Biochemist: The target is a putative pterin-4-alpha-carbinolamine dehydratase from Cyanobacteriota, and the binder is an antibody Fv.

Target sequence: MSNSQTSNSQLSEAELKKALGELSGWSIEAGKLHRQYQFKSFVEAFGFMSSLALVAESMGHHPEWFNVYNRVTIDLTTHDAGGITAKDVELARKANQLAK

Starting design: VH: EVQLQQSGAELVKPGASVKLSCTASGFKFTLFHIHWVKQRPEQGLEWIGRILPLLDETRYDPKFQGKATITADTSSNSAYLQVSSLTSEDTAVYYCARATKALNSMDYWGQGTSVTVSS VL: DIQMTQTTSSLSASLGDRVTISCRASQDIMVDLNWYQQKPDGTVKLLIYYASRLQSGVPSRFSGSGSGTDYSLTISNLEQEDVATYFCQQFYSEVWTFGGGTKLEIK

Folding the sequences together gives this model.
Amino acid sequence: MSNSQTSNSQLSEAELKKALGELSGWSIEAGKLHRQYQFKSFVEAFGFMSSLALVAESMGHHPEWFNVYNRVTIDLTTHDAGGITAKDVELARKANQLAK
Amino acid sequence: EVQLQQSGAELVKPGASVKLSCTASGFKFTLFHIHWVKQRPEQGLEWIGRILPLLDETRYDPKFQGKATITADTSSNSAYLQVSSLTSEDTAVYYCARATKALNSMDYWGQGTSVTVSS
Amino acid sequence: DIQMTQTTSSLSASLGDRVTISCRASQDIMVDLNWYQQKPDGTVKLLIYYASRLQSGVPSRFSGSGSGTDYSLTISNLEQEDVATYFCQQFYSEVWTFGGGTKLEIK
């Protein structure tokens, strides 16, 4: 049983598999937690990014992301921990909530 | 240093199968997609498919479904490509490559494995 | 499948020239396009990703442009080491496809 309450600990592979089972549309790309969202318009994509930016700032944890027209690509990792942590999973969960 | 070391050249008979290996070092193997690409001189490059070792999750170009099987062994940091029911059209160089995370591109390629199908 | 077409299969140019290699997609791929270089010895390198972004370690004389269905790779100030075959590749669909390649030679 891992102690994942510390936000700076890398998740184990077992913890990653469990988290991915709970994060619809998220997977692993090149060592990072990854998802692409597609919206109907640029305005909706920008609105999503603006909302998520506020969440990210409140958490003190920020995504690597970019936007092309109506698509937003998000990669999450915790650089200081050298991998994916509980903070990355929480931000991914918030992103899914905001994208609904 | 990221490296993908592929197995040596194969000379095989029609109707047989071949299994090619790609051994990774210098990165967290289980967390990167490994791709397989076929190159025939007049056909150019063809993407065969990919695997994410962490989840044992594969995706194939439909035209290789049933022809190619991609697997991974996380204990040896190796990906494999098996090509079955070999014909002369399977004579090619086969590359493995690591996907970059952000852009669905292949930033590190193995040296390629030549497969020759002849009687 | 999304078809990628490089109508020029072979190109000959002089040292110092500016060379442009074209790539056309059968549908809008929203800049989901990479360029690769394959040297004569078979070595493959990523040059450009997302149609226009230069991969780390690639000389700045390489550049990419385009949108929609039409894309290009430009090599300015051509050097001997640029002798290679250049491939475009789309990743807009889950099934990735390549252009037929353009072989560049120095005359």

Where is the site?

Structural biologist: It spans a helix bearing E13 to L20, the A30–G31 loop, and strands mixing hydrophobic and charged side chains. Numbering is sequential along each chain, and residues without VH or VL are the target's. All structures and binding effects here are predictions, not experimental findings.

Biochemist: VH K101 rests against target A30, near the similarly charged K32. Quick sanity check on VH K101R: gain, loss, or wash?

Structural biologist: A predicted wash, so the start remains our reference. Arginine only grazes A30 and K32, and keeping the charge probably changes little.

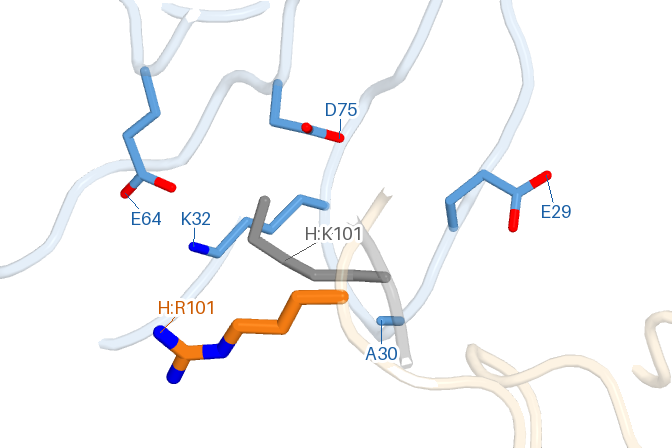
VH K101R, old side chain gray and new orange, with target E29, A30 and K32 in blue. In every panel, a dashed line is a polar contact in that particular model; a bond that most other predictions lack is treated as absent in the text.

Biochemist: VH T100 brushes target A30, while VL M30 contacts Y69 and makes a backbone hydrogen bond with R71. Tell me whether VH T100S with VL M30F affects binding.

Structural biologist: It doesn't appear to in the model. Serine still brushes A30, while phenylalanine finds no lasting contact, suggesting methionine's contacts are dispensable.

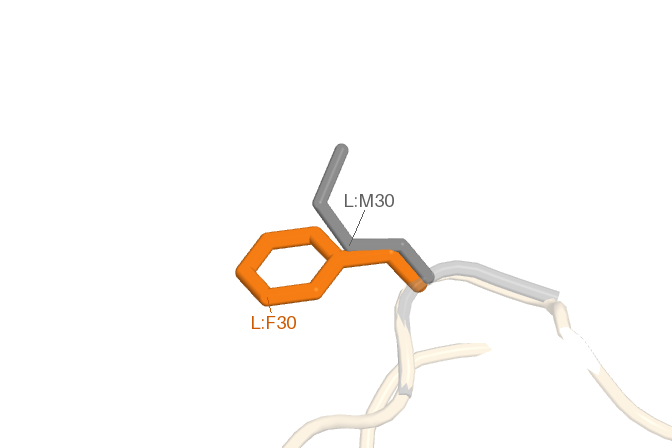
VL M30F, with the old binder laid onto the new pose.

Biochemist: VH L31 touches target I28 and pairs backbones with A30 and G31; VH L55 touches L20. Do VH L31R and VH L55F make a weaker binder?

Structural biologist: Yes, far weaker by prediction, with no reliable pose. Larger side chains may fit poorly, but either substitution could be responsible.

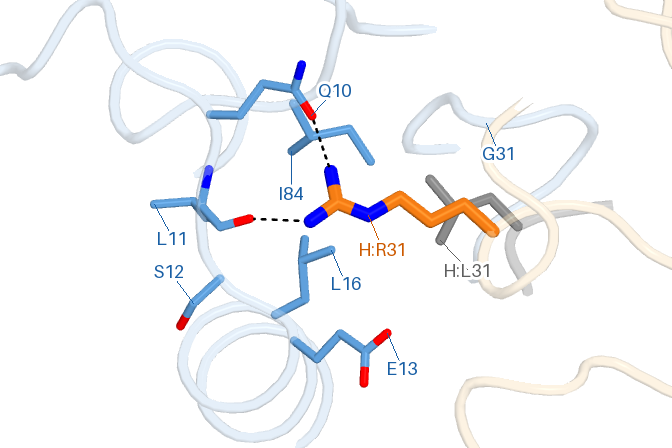
VH L31R with target Q10, E13, L16 and G31.

Biochemist: VH F32 covers target A30 and G31, and VL Y50 meets F66. Does VH F32I with VL Y50D weaken the interaction?

Structural biologist: Yes, the computed interaction weakens greatly, and the binder's placement becomes uncertain. Lost aromatic packing at either position might explain it.

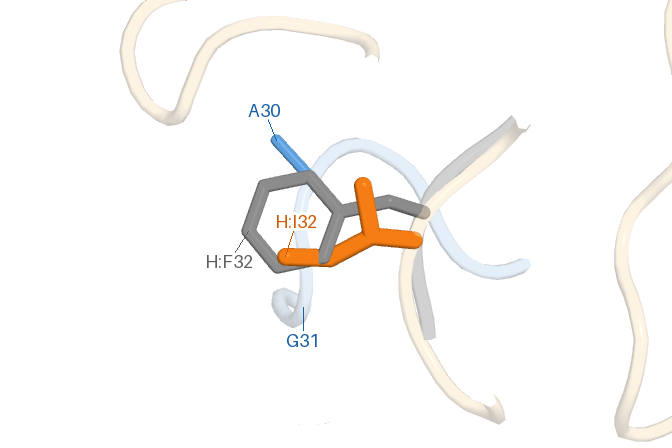
VH F32I with target A30 and G31.

Biochemist: VH F29 has no consistent target contact. VH F29I: gain, loss, or wash?

Structural biologist: A modelled wash. Isoleucine makes none either, which probably explains the tolerance, although VH K28 loses its hydrogen bond to target Q10.

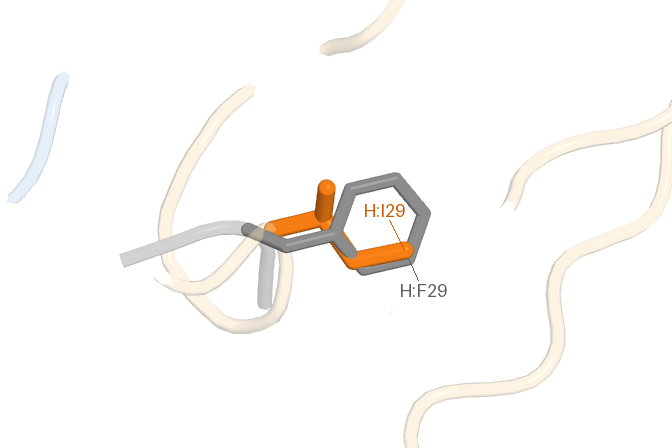
Close-up of VH F29I.

Biochemist: VH F32 sits on the target loop, and VH L54 against helix residues E13 and K17. Tell me whether VH F32W with VH L54R affects binding.

Structural biologist: It seems to: predicted binding weakens sharply, leaving no trustworthy pose. Tryptophan might crowd the loop, or arginine might suit the helix poorly.

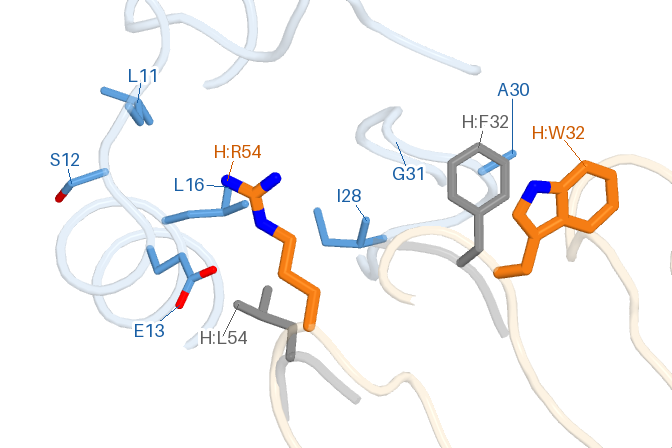
VH L54R and VH F32W with target E13, L16, A30 and G31.

Biochemist: Take VH L54 on that helix and VL Y50 on target F66. Do VH L54N and VL Y50E make a weaker binder?

Structural biologist: Yes, much weaker in the model, and the pose is uncertain. Both put strongly polar groups where hydrophobic packing probably helps, though their effects can't be separated.

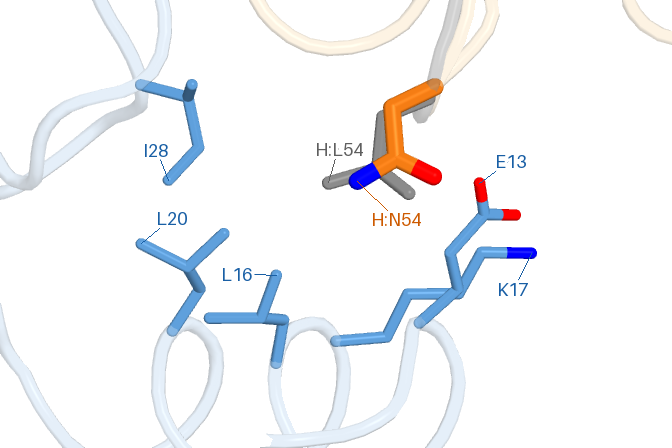
VH L54N laid onto the earlier design's pose, with target E13, L16, K17 and L20.

Biochemist: VH M106 lacks stable target contact; VL M30 meets Y69 and R71. Does VH M106R with VL M30F weaken the interaction?

Structural biologist: No, the predicted interaction tightens greatly, and this variant becomes the reference. Phenylalanine lies against target R71, while the new arginine makes no lasting contact. Target E29 exchanges its hydrogen bond with VH H33 for bonds with VH T100 and the VH K101 backbone. The VH CDR3 loop may settle differently, but neither substitution alone can be credited.

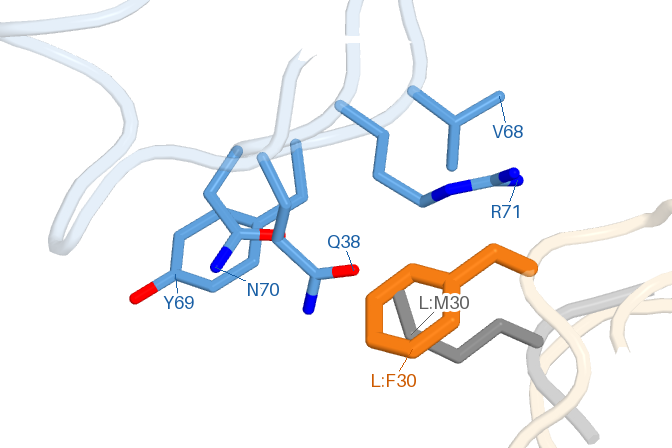
VL M30F with target Q38, Y69 and R71.

Biochemist: VL V31 now touches target F66 and V68. Quick check on VL V31L: gain, loss, or wash?

Structural biologist: A computed wash. Leucine keeps the V68 contact, so either aliphatic side chain seems adequate.

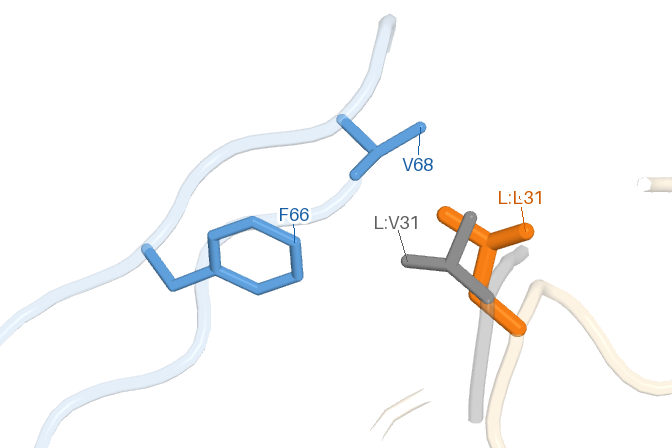
VL V31L with target F66 and V68.

Biochemist: VH A102 contacts target E29; VL Y92 hydrogen-bonds to Q38 and leans on R71. Tell me whether VH A102Y with VL Y92Q affects binding.

Structural biologist: It seems to: modelled binding weakens. The new tyrosine hydrogen-bonds to target K32 and E64, but glutamine hardly reaches R71, and VH K101 and VH L103 lose backbone bonds to E29 and K32. Extra bulk may displace the loop.

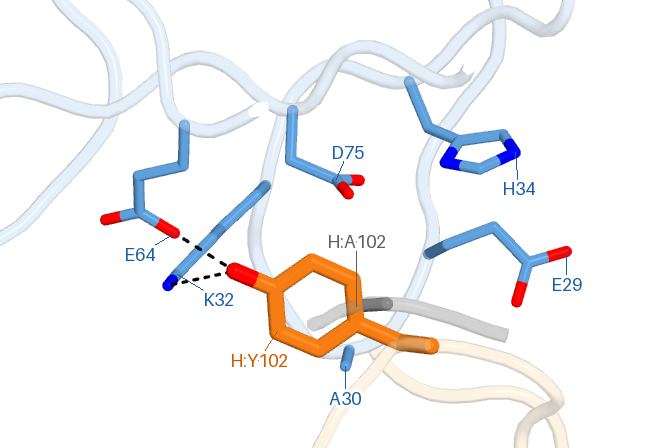
VH A102Y with target E29, K32, E64 and D75.

Biochemist: Given those Q38 and R71 contacts, does VL Y92L alone make a weaker binder?

Structural biologist: No, predicted binding is about unchanged. Leucine loses the hydrogen bond and only skims R71, so tyrosine's contacts look nonessential.

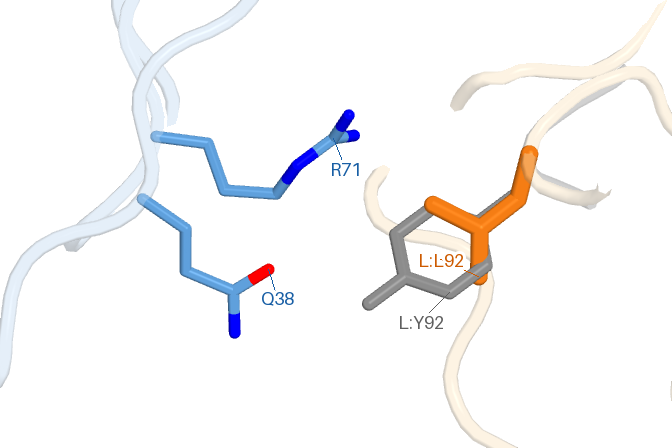
VL Y92L with target Q38 and R71.

Biochemist: VH L55 touches target L20. VH L103 lies against E64 and W65, with backbone bonds to K32 and D75. Does VH L55I with VH L103R weaken the interaction?

Structural biologist: Yes, it is predicted to. Isoleucine scarcely reaches the helix, and arginine contacts target F66 without those backbone bonds. Either loss could matter.

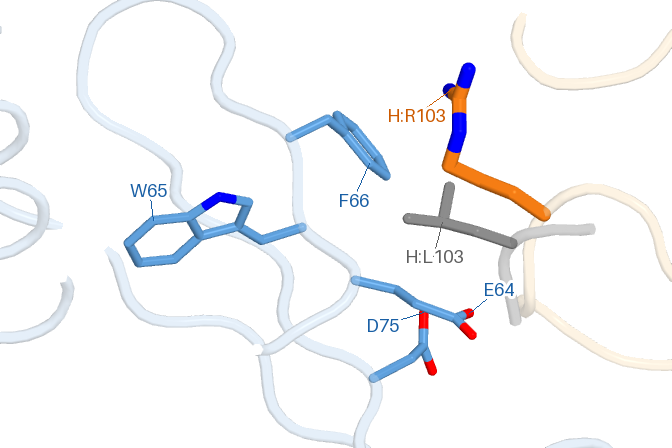
VH L103R with target E64, W65, F66 and D75.

Biochemist: VH T100 hydrogen-bonds to target E29 and touches A30; VH A102 also meets E29. VH T100R with VH A102V: gain, loss, or wash?

Structural biologist: A predicted loss. Arginine disengages, while valine touches target E29, H34 and D75. VH K101 gains a salt bridge to E29, but it and VH L103 lose their backbone bonds, suggesting that loop fit outweighs added contacts.

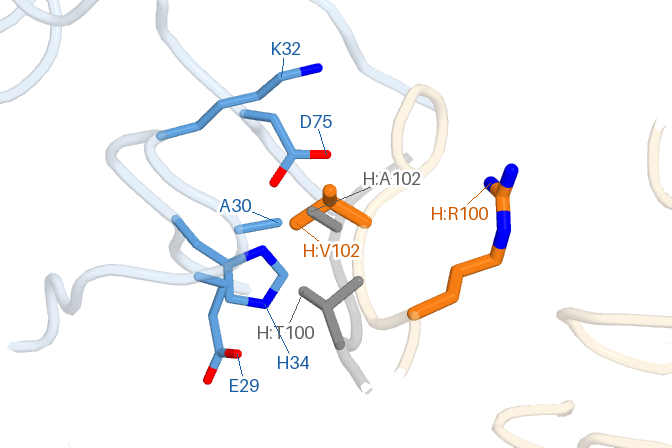
VH A102V and VH T100R with target E29, A30, H34 and D75.

Biochemist: VH L52 rests on target I28, and VL V31 on F66 and V68. Tell me whether VH L52S with VL V31N affects binding.

Structural biologist: It seems to: computed binding weakens. Serine and asparagine merely brush I28 and V68, respectively, probably giving up useful hydrophobic packing.

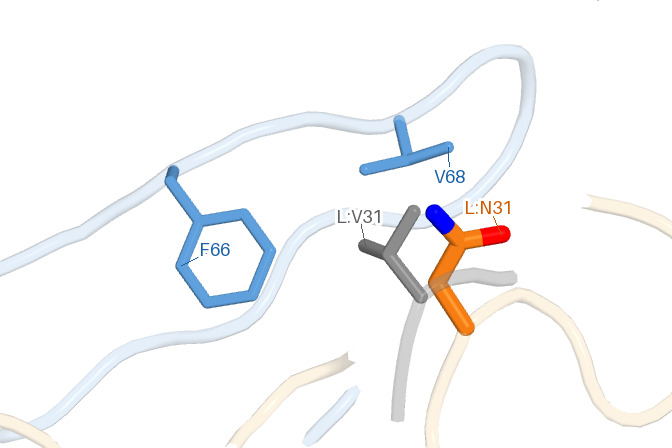
VL V31N with target F66 and V68.

Biochemist: VL R53 lies against target F66. Does VL R53L make a weaker binder?

Structural biologist: No, a stronger one by prediction, and it becomes the reference. Leucine keeps that contact and plausibly suits the ring better than a charged side chain does. Elsewhere, VH N104 gains a hydrogen bond to target E64, and VH L55 reaches K17.

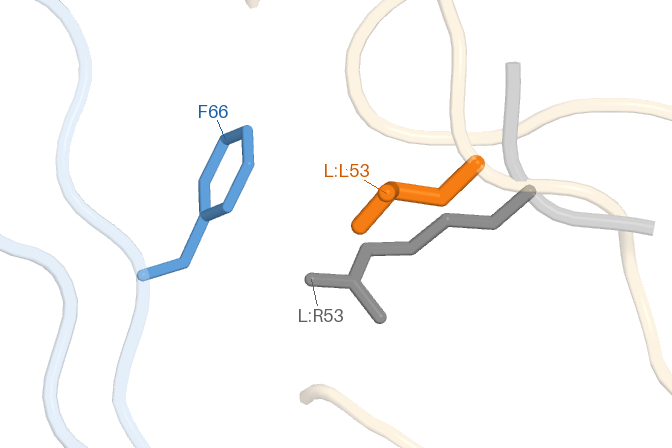
VL R53L with target F66.

Biochemist: VH L52 still contacts target I28. Does VH L52K weaken the interaction?

Structural biologist: Yes, the modelled interaction weakens. Lysine holds no stable contact, and VH L54 and VH L55 lose some helix packing. A charge seems ill suited beside hydrophobic I28.

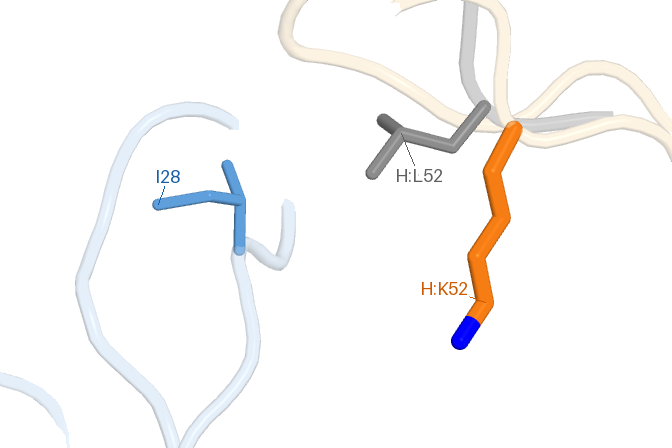
VH L52K with target I28.

Biochemist: VH F32 covers target A30 and G31. Quick check on VH F32Y: gain, loss, or wash?

Structural biologist: A wash in the model. Tyrosine preserves the packing and adds a hydrogen bond to the A30 backbone, which may only repay the cost of stripping water from its hydroxyl.

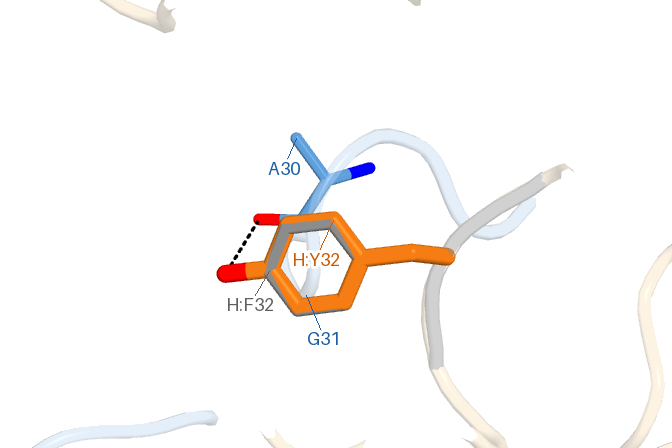
VH F32Y with target A30 and G31.

Biochemist: VL F30 leans on target R71. Tell me whether VL F30R affects binding.

Structural biologist: It isn't predicted to. Arginine hydrogen-bonds to target Q38 and makes a backbone bond with R71, while VL D32 loses its bond to Q36 and VL Y92 its R71 packing. These changes may cancel.

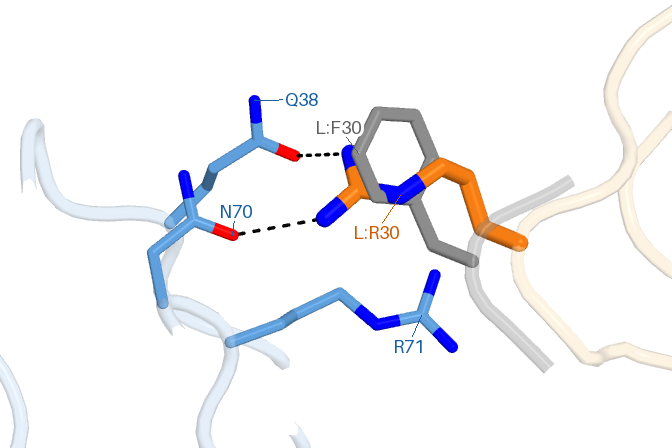
VL F30R with target Q38, N70 and R71.

Biochemist: Which design comes out best overall?

Structural biologist: The one carrying VH M106R, VL M30F and VL R53L. It is predicted to bind far better than the start, with a confidently modelled interface.

Final design: VH: EVQLQQSGAELVKPGASVKLSCTASGFKFTLFHIHWVKQRPEQGLEWIGRILPLLDETRYDPKFQGKATITADTSSNSAYLQVSSLTSEDTAVYYCARATKALNSRDYWGQGTSVTVSS VL: DIQMTQTTSSLSASLGDRVTISCRASQDIFVDLNWYQQKPDGTVKLLIYYASLLQSGVPSRFSGSGSGTDYSLTISNLEQEDVATYFCQQFYSEVWTFGGGTKLEIK

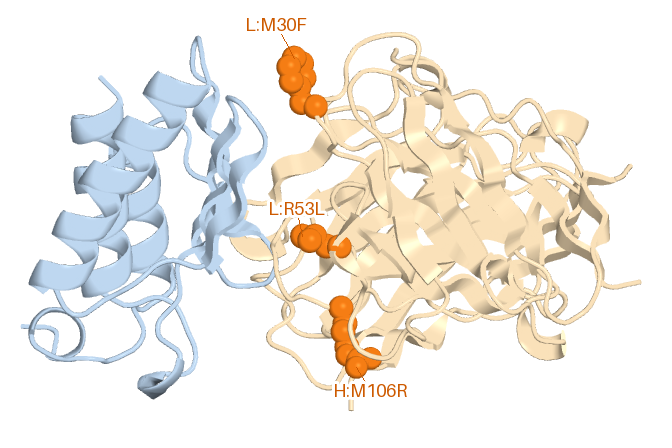
The whole final complex, target pale blue and binder pale orange, with side chains that differ from the start as orange spheres.

Biochemist: So what does this target want from a binder?

Structural biologist: The predictions favor hydrophobic packing around a closely fitted VH CDR3. That means leucine at VH 52 against target I28, leucines at VH 54 and 55 along the helix, and VH L31 with phenylalanine or tyrosine at VH 32 over the A30–G31 loop. Target F66 takes VL Y50 and VL L53, and V68 takes valine or leucine at VL 31.

In VH CDR3, they favor small residues at 100 and 102 and leucine at 103, preserving hydrogen bonds to target E29, K32 and D75. VL D32 keeps a salt bridge to R71, though no variant tests it, while VL 30 and 92 tolerate some variety. VH R106 stays as part of a favorable pair, its role unexplained by direct contacts.

They disfavor charged or small polar side chains on the hydrophobic contacts, and bulk that disturbs the CDR3 backbone bonds. Much of that rests on paired substitutions; the clearest single-position evidence is for leucine over a positive charge at VH 52 and VL 53.